Researcher: The target is an ArsR family transcriptional regulator from Bacteroidota: MELLEVIKSLSNETRLNILKWLKDPYAHFPKEELSEEALELGVCVSDIAKKAGMSVPTVSDYLKTMAVANILIATRRGQWTYYKRNEQLLQELAMHIKNVL

The starting binder is an antibody Fv: VH: EVQLVQSGAEVKKPGSSVKVSCKASGGNFRKSVVSWVRQAPGQGLEWMGGYFIKRKKKNYAQKFQGRVTITADESTSTAYMELSSLRSEDTAVYYCARDDGIKVIFGQTEDSPEIYWGQGTLVTVSS VL: DIQMTQSPSSLSASVGDRVTITCRASQSDDDDLNWYQQKPGKAPKLLIYDTSSLQSGVPSRFSGSGSGTDFTLTISSLQPEDFATYYCQQDMHDEMTFGQGTKLEIK

The two are predicted to dock like this:
């Protein structure tokens, strides 16, 4: 875990909000935009952008920042890119904060 | 091995519609993304739209929004593209392309691409 | 919206020449760029994926490189069967985007 890069990536209100939304997609995204398998790949960039009220390129840059820091897992299917939380890394961060910091 | 076979060439009048089929043999049709790409004579490749069948996610190029509809029949593993209100500039070869691959970005992937193309369908629009 | 600009638009070369074709993307730094070859009357054929990975069955004289927004396809020793049109391509922002193409002709 690259701790400083993870913390830098989380130091943005929009990126924190995205992380919260991806924790419970059914609470934050229209059900018509999600399949029952939404947690398999996560949420696509355009749906996240719609929720944020921002352009796709802007949200794509935010998501890439978090994925480079390994906070999100990005999966491509054709022209669609889906993002979900890296729960293993987030659990490691929580344990590191509790036990080391 | 995945093979894509498209329906035959068509001659259409302006103002009509065309529906081109793309039947797949092999692979997992439901988990694929199907795209339609056209090429006018002497011109480059132009993406028209795509459909991620499992997620029921569609996107159309702005140029074709309102005129193009992409559908799929899972029972026959066949994708369709319908273009309405045809004009002479819609004369082109129409290709289906199918992406069966999954790629994890910012990580190592060991999977080769699984991208397949149909043979193309010539649609001629003339009065 | 992603725009992809290829250089040159056309190119004349002889068998045995080293050929380089470039592609500039208006937005991209994830190294996920593909190269296609297309011969008249045929569907596009994938040559290079993920910027530099050679597709199965493609001769080793083809290579790809680049990063960020600048990408290159190289043919180290041109063969008669390599005269075709070449396209760069990227999947991004729910779209499949092609460059305008580079036509490679025999001199």
């Amino acid at each position: 875990m690259e701790l400083l890069e993870v913390i830098k990536s989380l130091s943005n209100e929009t990126r924190l909000n995205i992380l919260k939304w991806l924790k419970d997609p059914y609470a934050h995204f229209p059900k018509e935009e999600l399949s029952e398998e939404a947690l398999e790949l996560g949420v696509c960039v355009s749906d996240i952008a719609k929720k944020a009220g921002m352009s796709v390129p802007t949200v794509s840059d935010y998501l890439k920042t978090m994925a480079v820091a390994n906070i999100l897992i990005a999966t491509r299917r054709g022209q669609w890119t889906y993002y979900k939380r890296n729960e293993q890394l987030l659990q490691e961060l929580a344990m590191h904060i509790k036990n080391v910091l | 091995e995945v093979q894509l076979v498209q329906s035959g060439a068509e001659v259409k009048k302006p103002g009509s519609s065309v529906k081109v089929s793309c039947k797949a043999s092999g692979g997992n049709f439901r988990k694929s993304v199907v795209s339609w790409v056209r090429q006018a004579p002497g011109q480059g490749l132009e993406w028209m739209g795509g459909y991620f069948i499992k997620r029921k996610k569609k996107n159309y190029a702005q140029k074709f929004q309102g005129r193009v509809t992409i559908t799929a029949d899972e029972s026959t593993s066949t994708a369709y593209m319908e273009l309405s209100s045809l004009r002479s500039e819609d004369t082109a070869v129409y290709y289906c392309a199918r992406d069966d691959g999954i790629k994890v970005i910012f990580g190592q992937t060991e999977d080769s691409p699984e991208i397949y193309w149909g043979q193309g369908t010539l649609v001629t629009v003339s009065s | 919206d992603i725009q992809m600009t290829q250089s040159p638009s056309s190119l004349s070369a002889s068998v045995g020449d080293r050929v380089t074709i470039t592609c500039r993307a208006s937005q991209s730094d994830d190294d996920d760029l593909n190269w296609y070859q297309q011969k008249p009357g045929k569907a596009p054929k994938l040559l290079i994926y993920d910027t530099s990975s050679l597709q199965s069955g493609v001769p080793s004289r083809f290579s790809g490189s680049g990063s960020g927004t600048d990408f290159t396809l190289t043919i180290s020793s041109l063969q008669p069967e390599d005269f075709a049109t070449y396209y760069c391509q990227q999947d991004m922002h729910d779209e499949m985007t092609f460059g305008q193409g580079t036509k490679l002709e025999i001199k």

Where do they meet?

Modeller: The site centres on the target strands and turn from Ile73 to Tyr82, flanked by helices. Binder residues are labelled heavy or light and numbered sequentially along each chain; all others are the target's. Every structure and change in binding here is predicted rather than measured.

Researcher: Imagine a variant with heavy G50Y, heavy V104I and light M92K. How does its affinity compare with the start?

Modeller: It is predicted to be far lower. Heavy Gly50 and light Met92 graze Gln79, and heavy Val104 brushes Ile73 to Thr75. The larger residues may crowd the turn, but the variant has no reliable structure to show it.

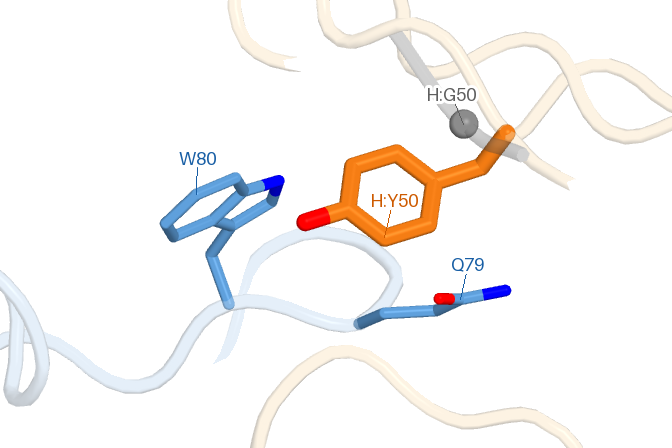
Heavy G50Y beside Gln79 and Trp80, with the old side chain gray, the new one orange and target residues blue. Dashes in these pictures mark polar contacts in a single prediction; the description keeps to bonds found in a majority of the models.

Researcher: Tell me whether heavy N59L gains or loses affinity.

Modeller: It loses predicted affinity. Heavy Asn59, in CDR-H2, rests against Trp80. The leucine cannot be placed with confidence, so the cause is unclear.

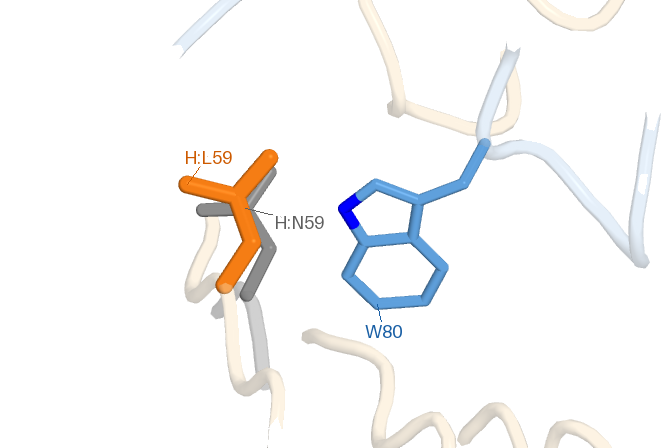
Heavy N59L beside target Trp80.

Researcher: Does heavy K54L weaken or strengthen the association?

Modeller: It strengthens the modelled association and becomes the working design. In CDR-H2, heavy Lys54 forms salt bridges with Glu37 and Glu40, whereas leucine lies against Ala38. Exposed salt bridges compete with water, so a nonpolar contact may be worth more here.

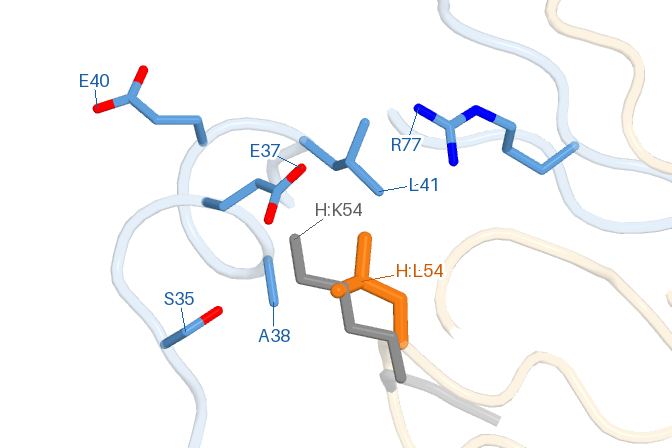
Heavy K54L with target Glu37, Ala38 and Glu40.

Researcher: Should heavy V33P be considered a downgrade from the working design?

Modeller: Yes, a large predicted downgrade. Heavy Val33, in CDR-H1, nestles against Arg77, Gly78 and Trp80. No dependable pose emerges with proline, which lacks a backbone NH and may distort the loop.

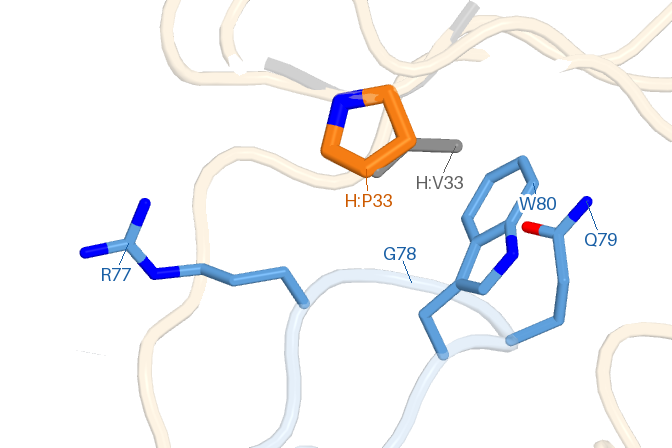
Heavy V33P with target Arg77 to Trp80.

Researcher: Suppose heavy G50R, heavy R55G and light D32F come together. How does affinity compare?

Modeller: The expected affinity is much lower. Heavy Arg55 pairs with Glu32, hydrogen bonds to the backbone of Ala38 and Gly42, and lies along Leu34, Leu41 and Tyr82. Light Asp32 pairs with Arg76. The swaps remove both charges and put bulk beside Gln79, but the resulting structure is uncertain and no single swap can be blamed.

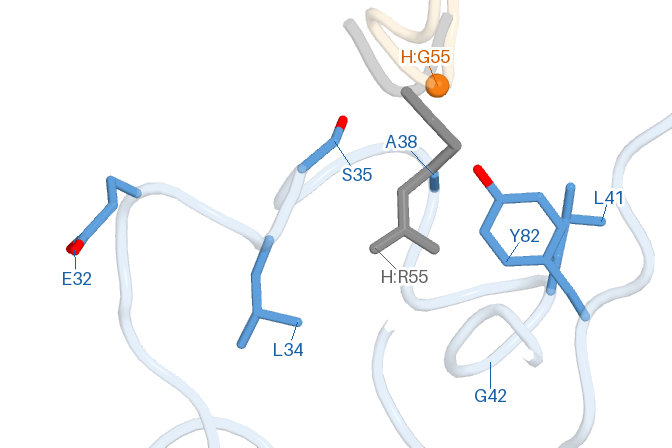
Heavy R55G with target Glu32, Leu34, Ala38 and Tyr82.

Researcher: Do heavy V33F, light D30N and light D32S together gain or lose affinity?

Modeller: They lose affinity in the prediction. Heavy Phe33 keeps Gly78 and Trp80 but gives up Arg77, light Asn30 leaves Lys64, and light Ser32 offers Arg76 a hydrogen bond instead of a salt bridge. Heavy Lys57 also loses its pairing with Asp47. New contacts, including heavy Lys31 with Glu40, apparently fail to compensate.

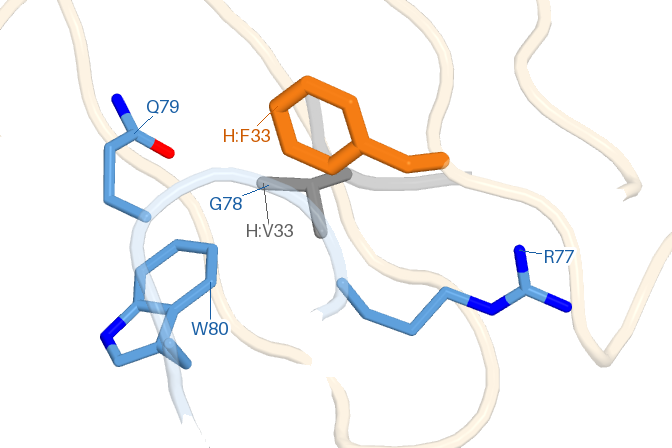
Heavy V33F with target Arg77, Gly78 and Trp80.

Researcher: Do heavy V33Q, heavy R55I and light D30W weaken or strengthen binding?

Modeller: They greatly weaken computed binding. Heavy Gln33 adds a hydrogen bond to the Gly78 backbone, and light Trp30 spreads from Lys64 onto Ala67, Val68 and Ala74. However, heavy Ile55 lacks the arginine's polar contacts, and light Asp94 loses its backbone bond to Gln79. Those losses may outweigh the added surface.

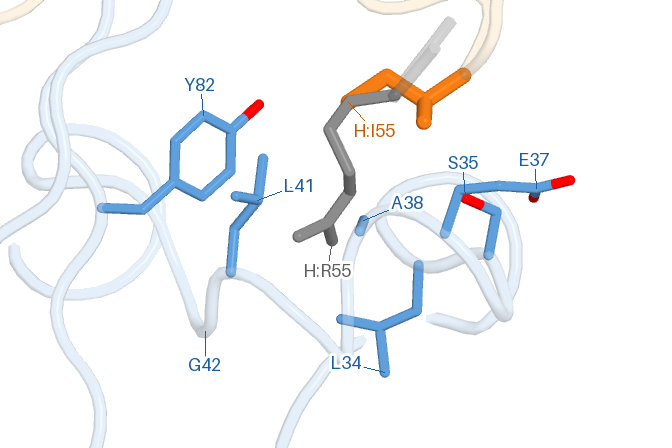
Heavy R55I with target Ser35, Ala38, Gly42 and Tyr82.

Researcher: Is the variant with heavy G50D, heavy F106S and light D94N a downgrade?

Modeller: Yes, a steep one by prediction. Heavy Phe106 covers Ala67 and Val68, a nonpolar patch that serine probably suits poorly. Light Asp94 engages Ser46, Gln79 and Trp80, and heavy G50D adds charge near that same turn. With no trustworthy pose, each swap remains a suspect.

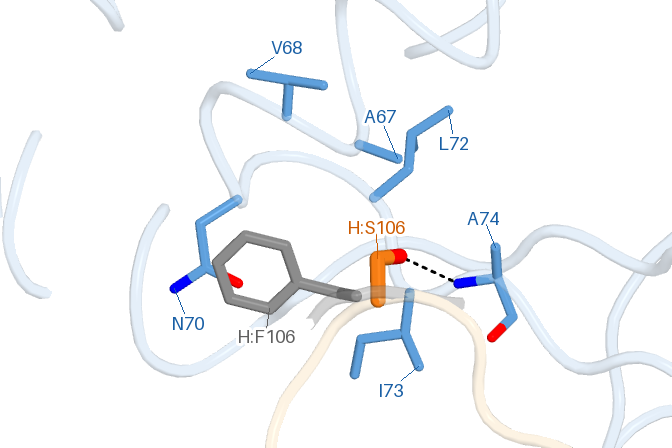
Heavy F106S with target Ala67 and Val68.

Researcher: Imagine changing only heavy R55A. How does affinity compare?

Modeller: It is predicted to be higher, and the swap joins the working design. Alanine gives up the arginine's network and only brushes Ser35, Ala38 and Tyr82. Meanwhile, the heavy Leu54 backbone gains a hydrogen bond to Ser35, and heavy Lys57 gains one to the Glu33 backbone. A small residue may let CDR-H2 settle closer.

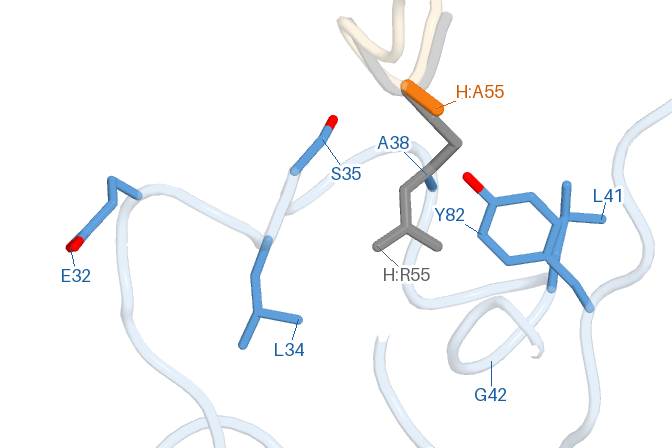
Heavy R55A with target Glu32, Ser35, Ala38 and Tyr82.

Researcher: Tell me whether heavy A55I gains or loses affinity.

Modeller: It loses a great deal of modelled affinity. Isoleucine presses against Glu37, Ala38 and Tyr82, but the new hydrogen bonds from heavy Leu54 and Lys57 disappear. Branching near the backbone may prop the loop away more than even a flexible arginine does.

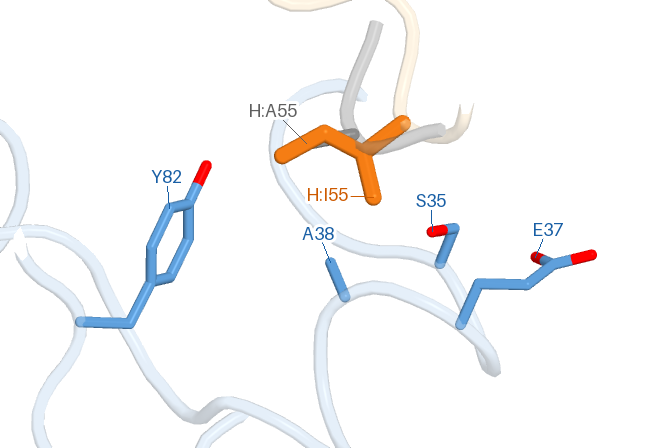
Heavy A55I with target Ser35, Glu37, Ala38 and Tyr82.

Researcher: Does heavy V33T weaken or strengthen the association?

Modeller: It is expected to weaken it. Threonine keeps valine's contacts with Arg77, Gly78 and Trp80, though heavy Asn59 slips off Trp80. The shapes are similar, so the cost may come from burying a hydroxyl without a partner.

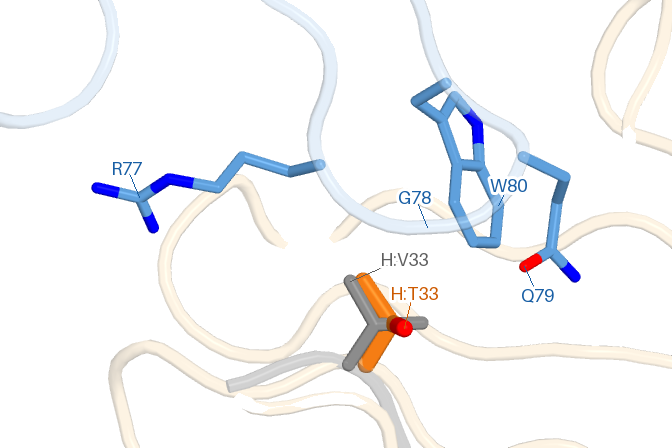
Heavy V33T with target Arg77, Gly78 and Trp80.

Researcher: Would heavy K56Y, heavy K57M and light H93L count as a downgrade?

Modeller: Yes, a major computed downgrade. Heavy Tyr56 reaches Ser35, where lysine has no lasting contact. Heavy Met57 keeps Trp80 and meets Cys44, but loses the Asp47 salt bridge and the Glu33 hydrogen bond. Light Leu93 only skims Val56 and Pro57, on which histidine rests. The lost polar contacts plausibly matter, though no swap is isolated.

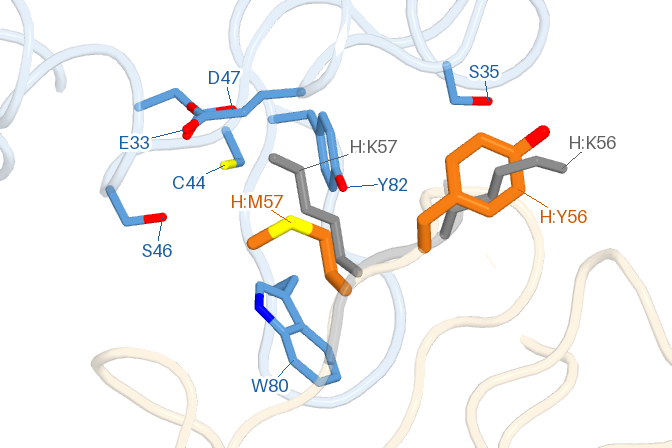
Heavy K57M and K56Y with target Glu33, Ser35, Cys44, Asp47 and Trp80.

Researcher: Picture heavy K57E, heavy I105V and light E95P. How does affinity compare?

Modeller: It comes out far lower in the prediction. Heavy Glu57 puts a negative charge beside Asp47, probably turning attraction into repulsion. Heavy Val105 keeps isoleucine's contacts with Ala74 and Arg76. Light Pro95 loses a faint touch on Gln79, and heavy Ser35 loses its hydrogen bond there, so charge may be only part of the cause.

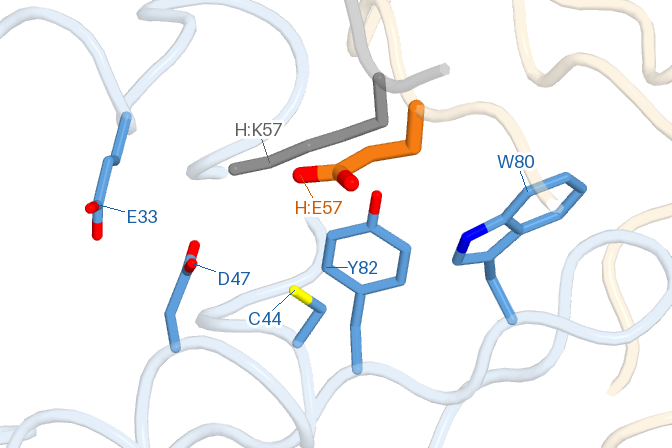
Heavy K57E with target Glu33, Asp47 and Trp80.

Researcher: Does the variant with heavy I102E, I105L and Q108D gain or lose affinity?

Modeller: It gains predicted affinity, and all three CDR-H3 swaps enter the working design. Heavy Glu102 still lies against Thr75 and Arg77 and adds a salt bridge to Arg77. Heavy Leu105 keeps the backbone bond to Ala74, which heavy Phe106 now also touches. Heavy position 108 has no steady contact before or after. The salt bridge is a likely contributor, but the swaps cannot be separated.

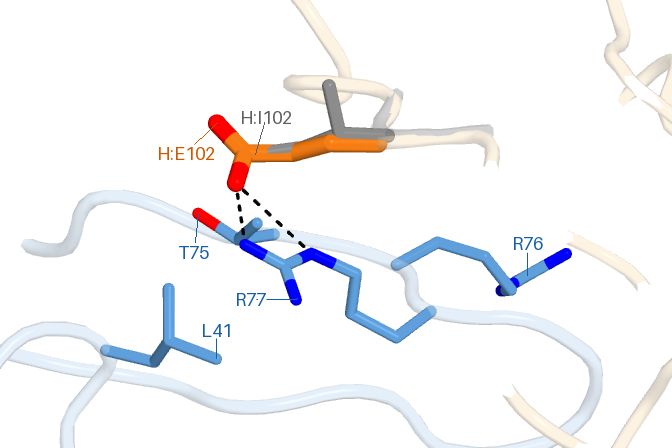
Heavy I102E with target Thr75 and Arg77.

Researcher: Does heavy F106Y weaken or strengthen binding?

Modeller: Neither, as modelled, so phenylalanine stays. Both rings cover Lys64, Ala67, Val68 and Ala74, and the hydroxyl finds no new partner.

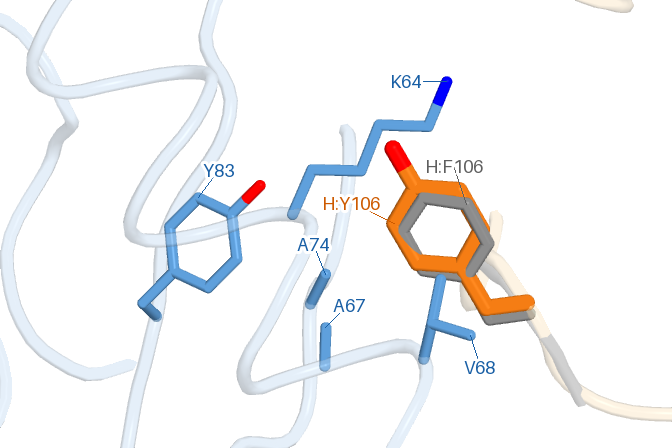
Heavy F106Y with target Lys64, Ala67, Val68 and Ala74.

Researcher: Should heavy V104I be considered a downgrade?

Modeller: No, it is predicted to be essentially a lateral move, and valine stays. Valine grazes Ile73 to Thr75, while isoleucine sits more firmly on Thr75 without evident benefit.

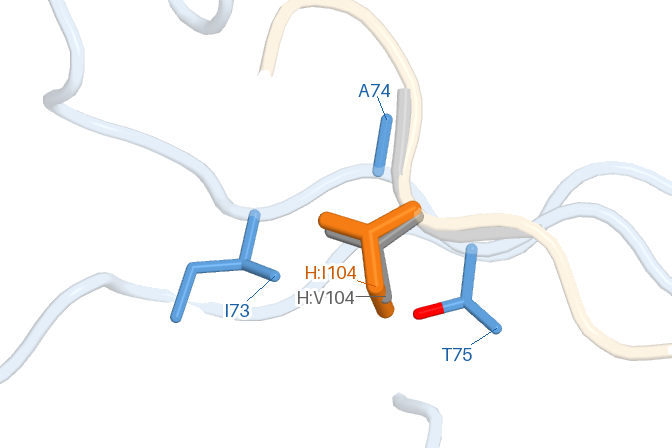
Heavy V104I with target Ile73, Ala74 and Thr75.

Researcher: Which design is best overall?

Modeller: The one carrying heavy K54L, R55A, I102E, I105L and Q108D, with the light chain unchanged. It is predicted to bind far better than the start, and its interface is modelled with confidence.

Its sequence is: VH: EVQLVQSGAEVKKPGSSVKVSCKASGGNFRKSVVSWVRQAPGQGLEWMGGYFILAKKKNYAQKFQGRVTITADESTSTAYMELSSLRSEDTAVYYCARDDGEKVLFGDTEDSPEIYWGQGTLVTVSS VL: DIQMTQSPSSLSASVGDRVTITCRASQSDDDDLNWYQQKPGKAPKLLIYDTSSLQSGVPSRFSGSGSGTDFTLTISSLQPEDFATYYCQQDMHDEMTFGQGTKLEIK

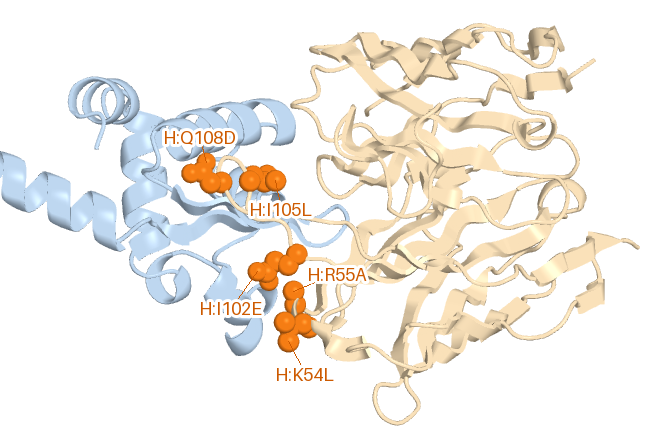
The final complex, with the target pale blue, the binder pale orange and side chains that differ from the start as orange spheres.

Researcher: What does this target want from a binder?

Modeller: The predictions favor a close fit around Arg76 to Trp80, with valine at heavy 33 and asparagine at heavy 59. The best design also keeps backbone bonds from heavy 103, heavy 105 and light 94 to Arg76, Ala74 and Gln79. Matched charges appear useful, though the evidence comes from combined swaps: heavy Lys57 for Asp47, heavy Glu102 for Arg77 and light Asp32 for Arg76. Near Ala38, the predictions favor leucine at heavy 54 and a small alanine at heavy 55. Over Ala67 and Val68, either phenylalanine or tyrosine serves at heavy 106.

They disfavor proline or threonine at heavy 33 and isoleucine at heavy 55. Every variant replacing heavy Gly50 or Lys57 also fares much worse, always alongside other swaps. Extra contact is best avoided when it costs neighbouring residues their hydrogen bonds.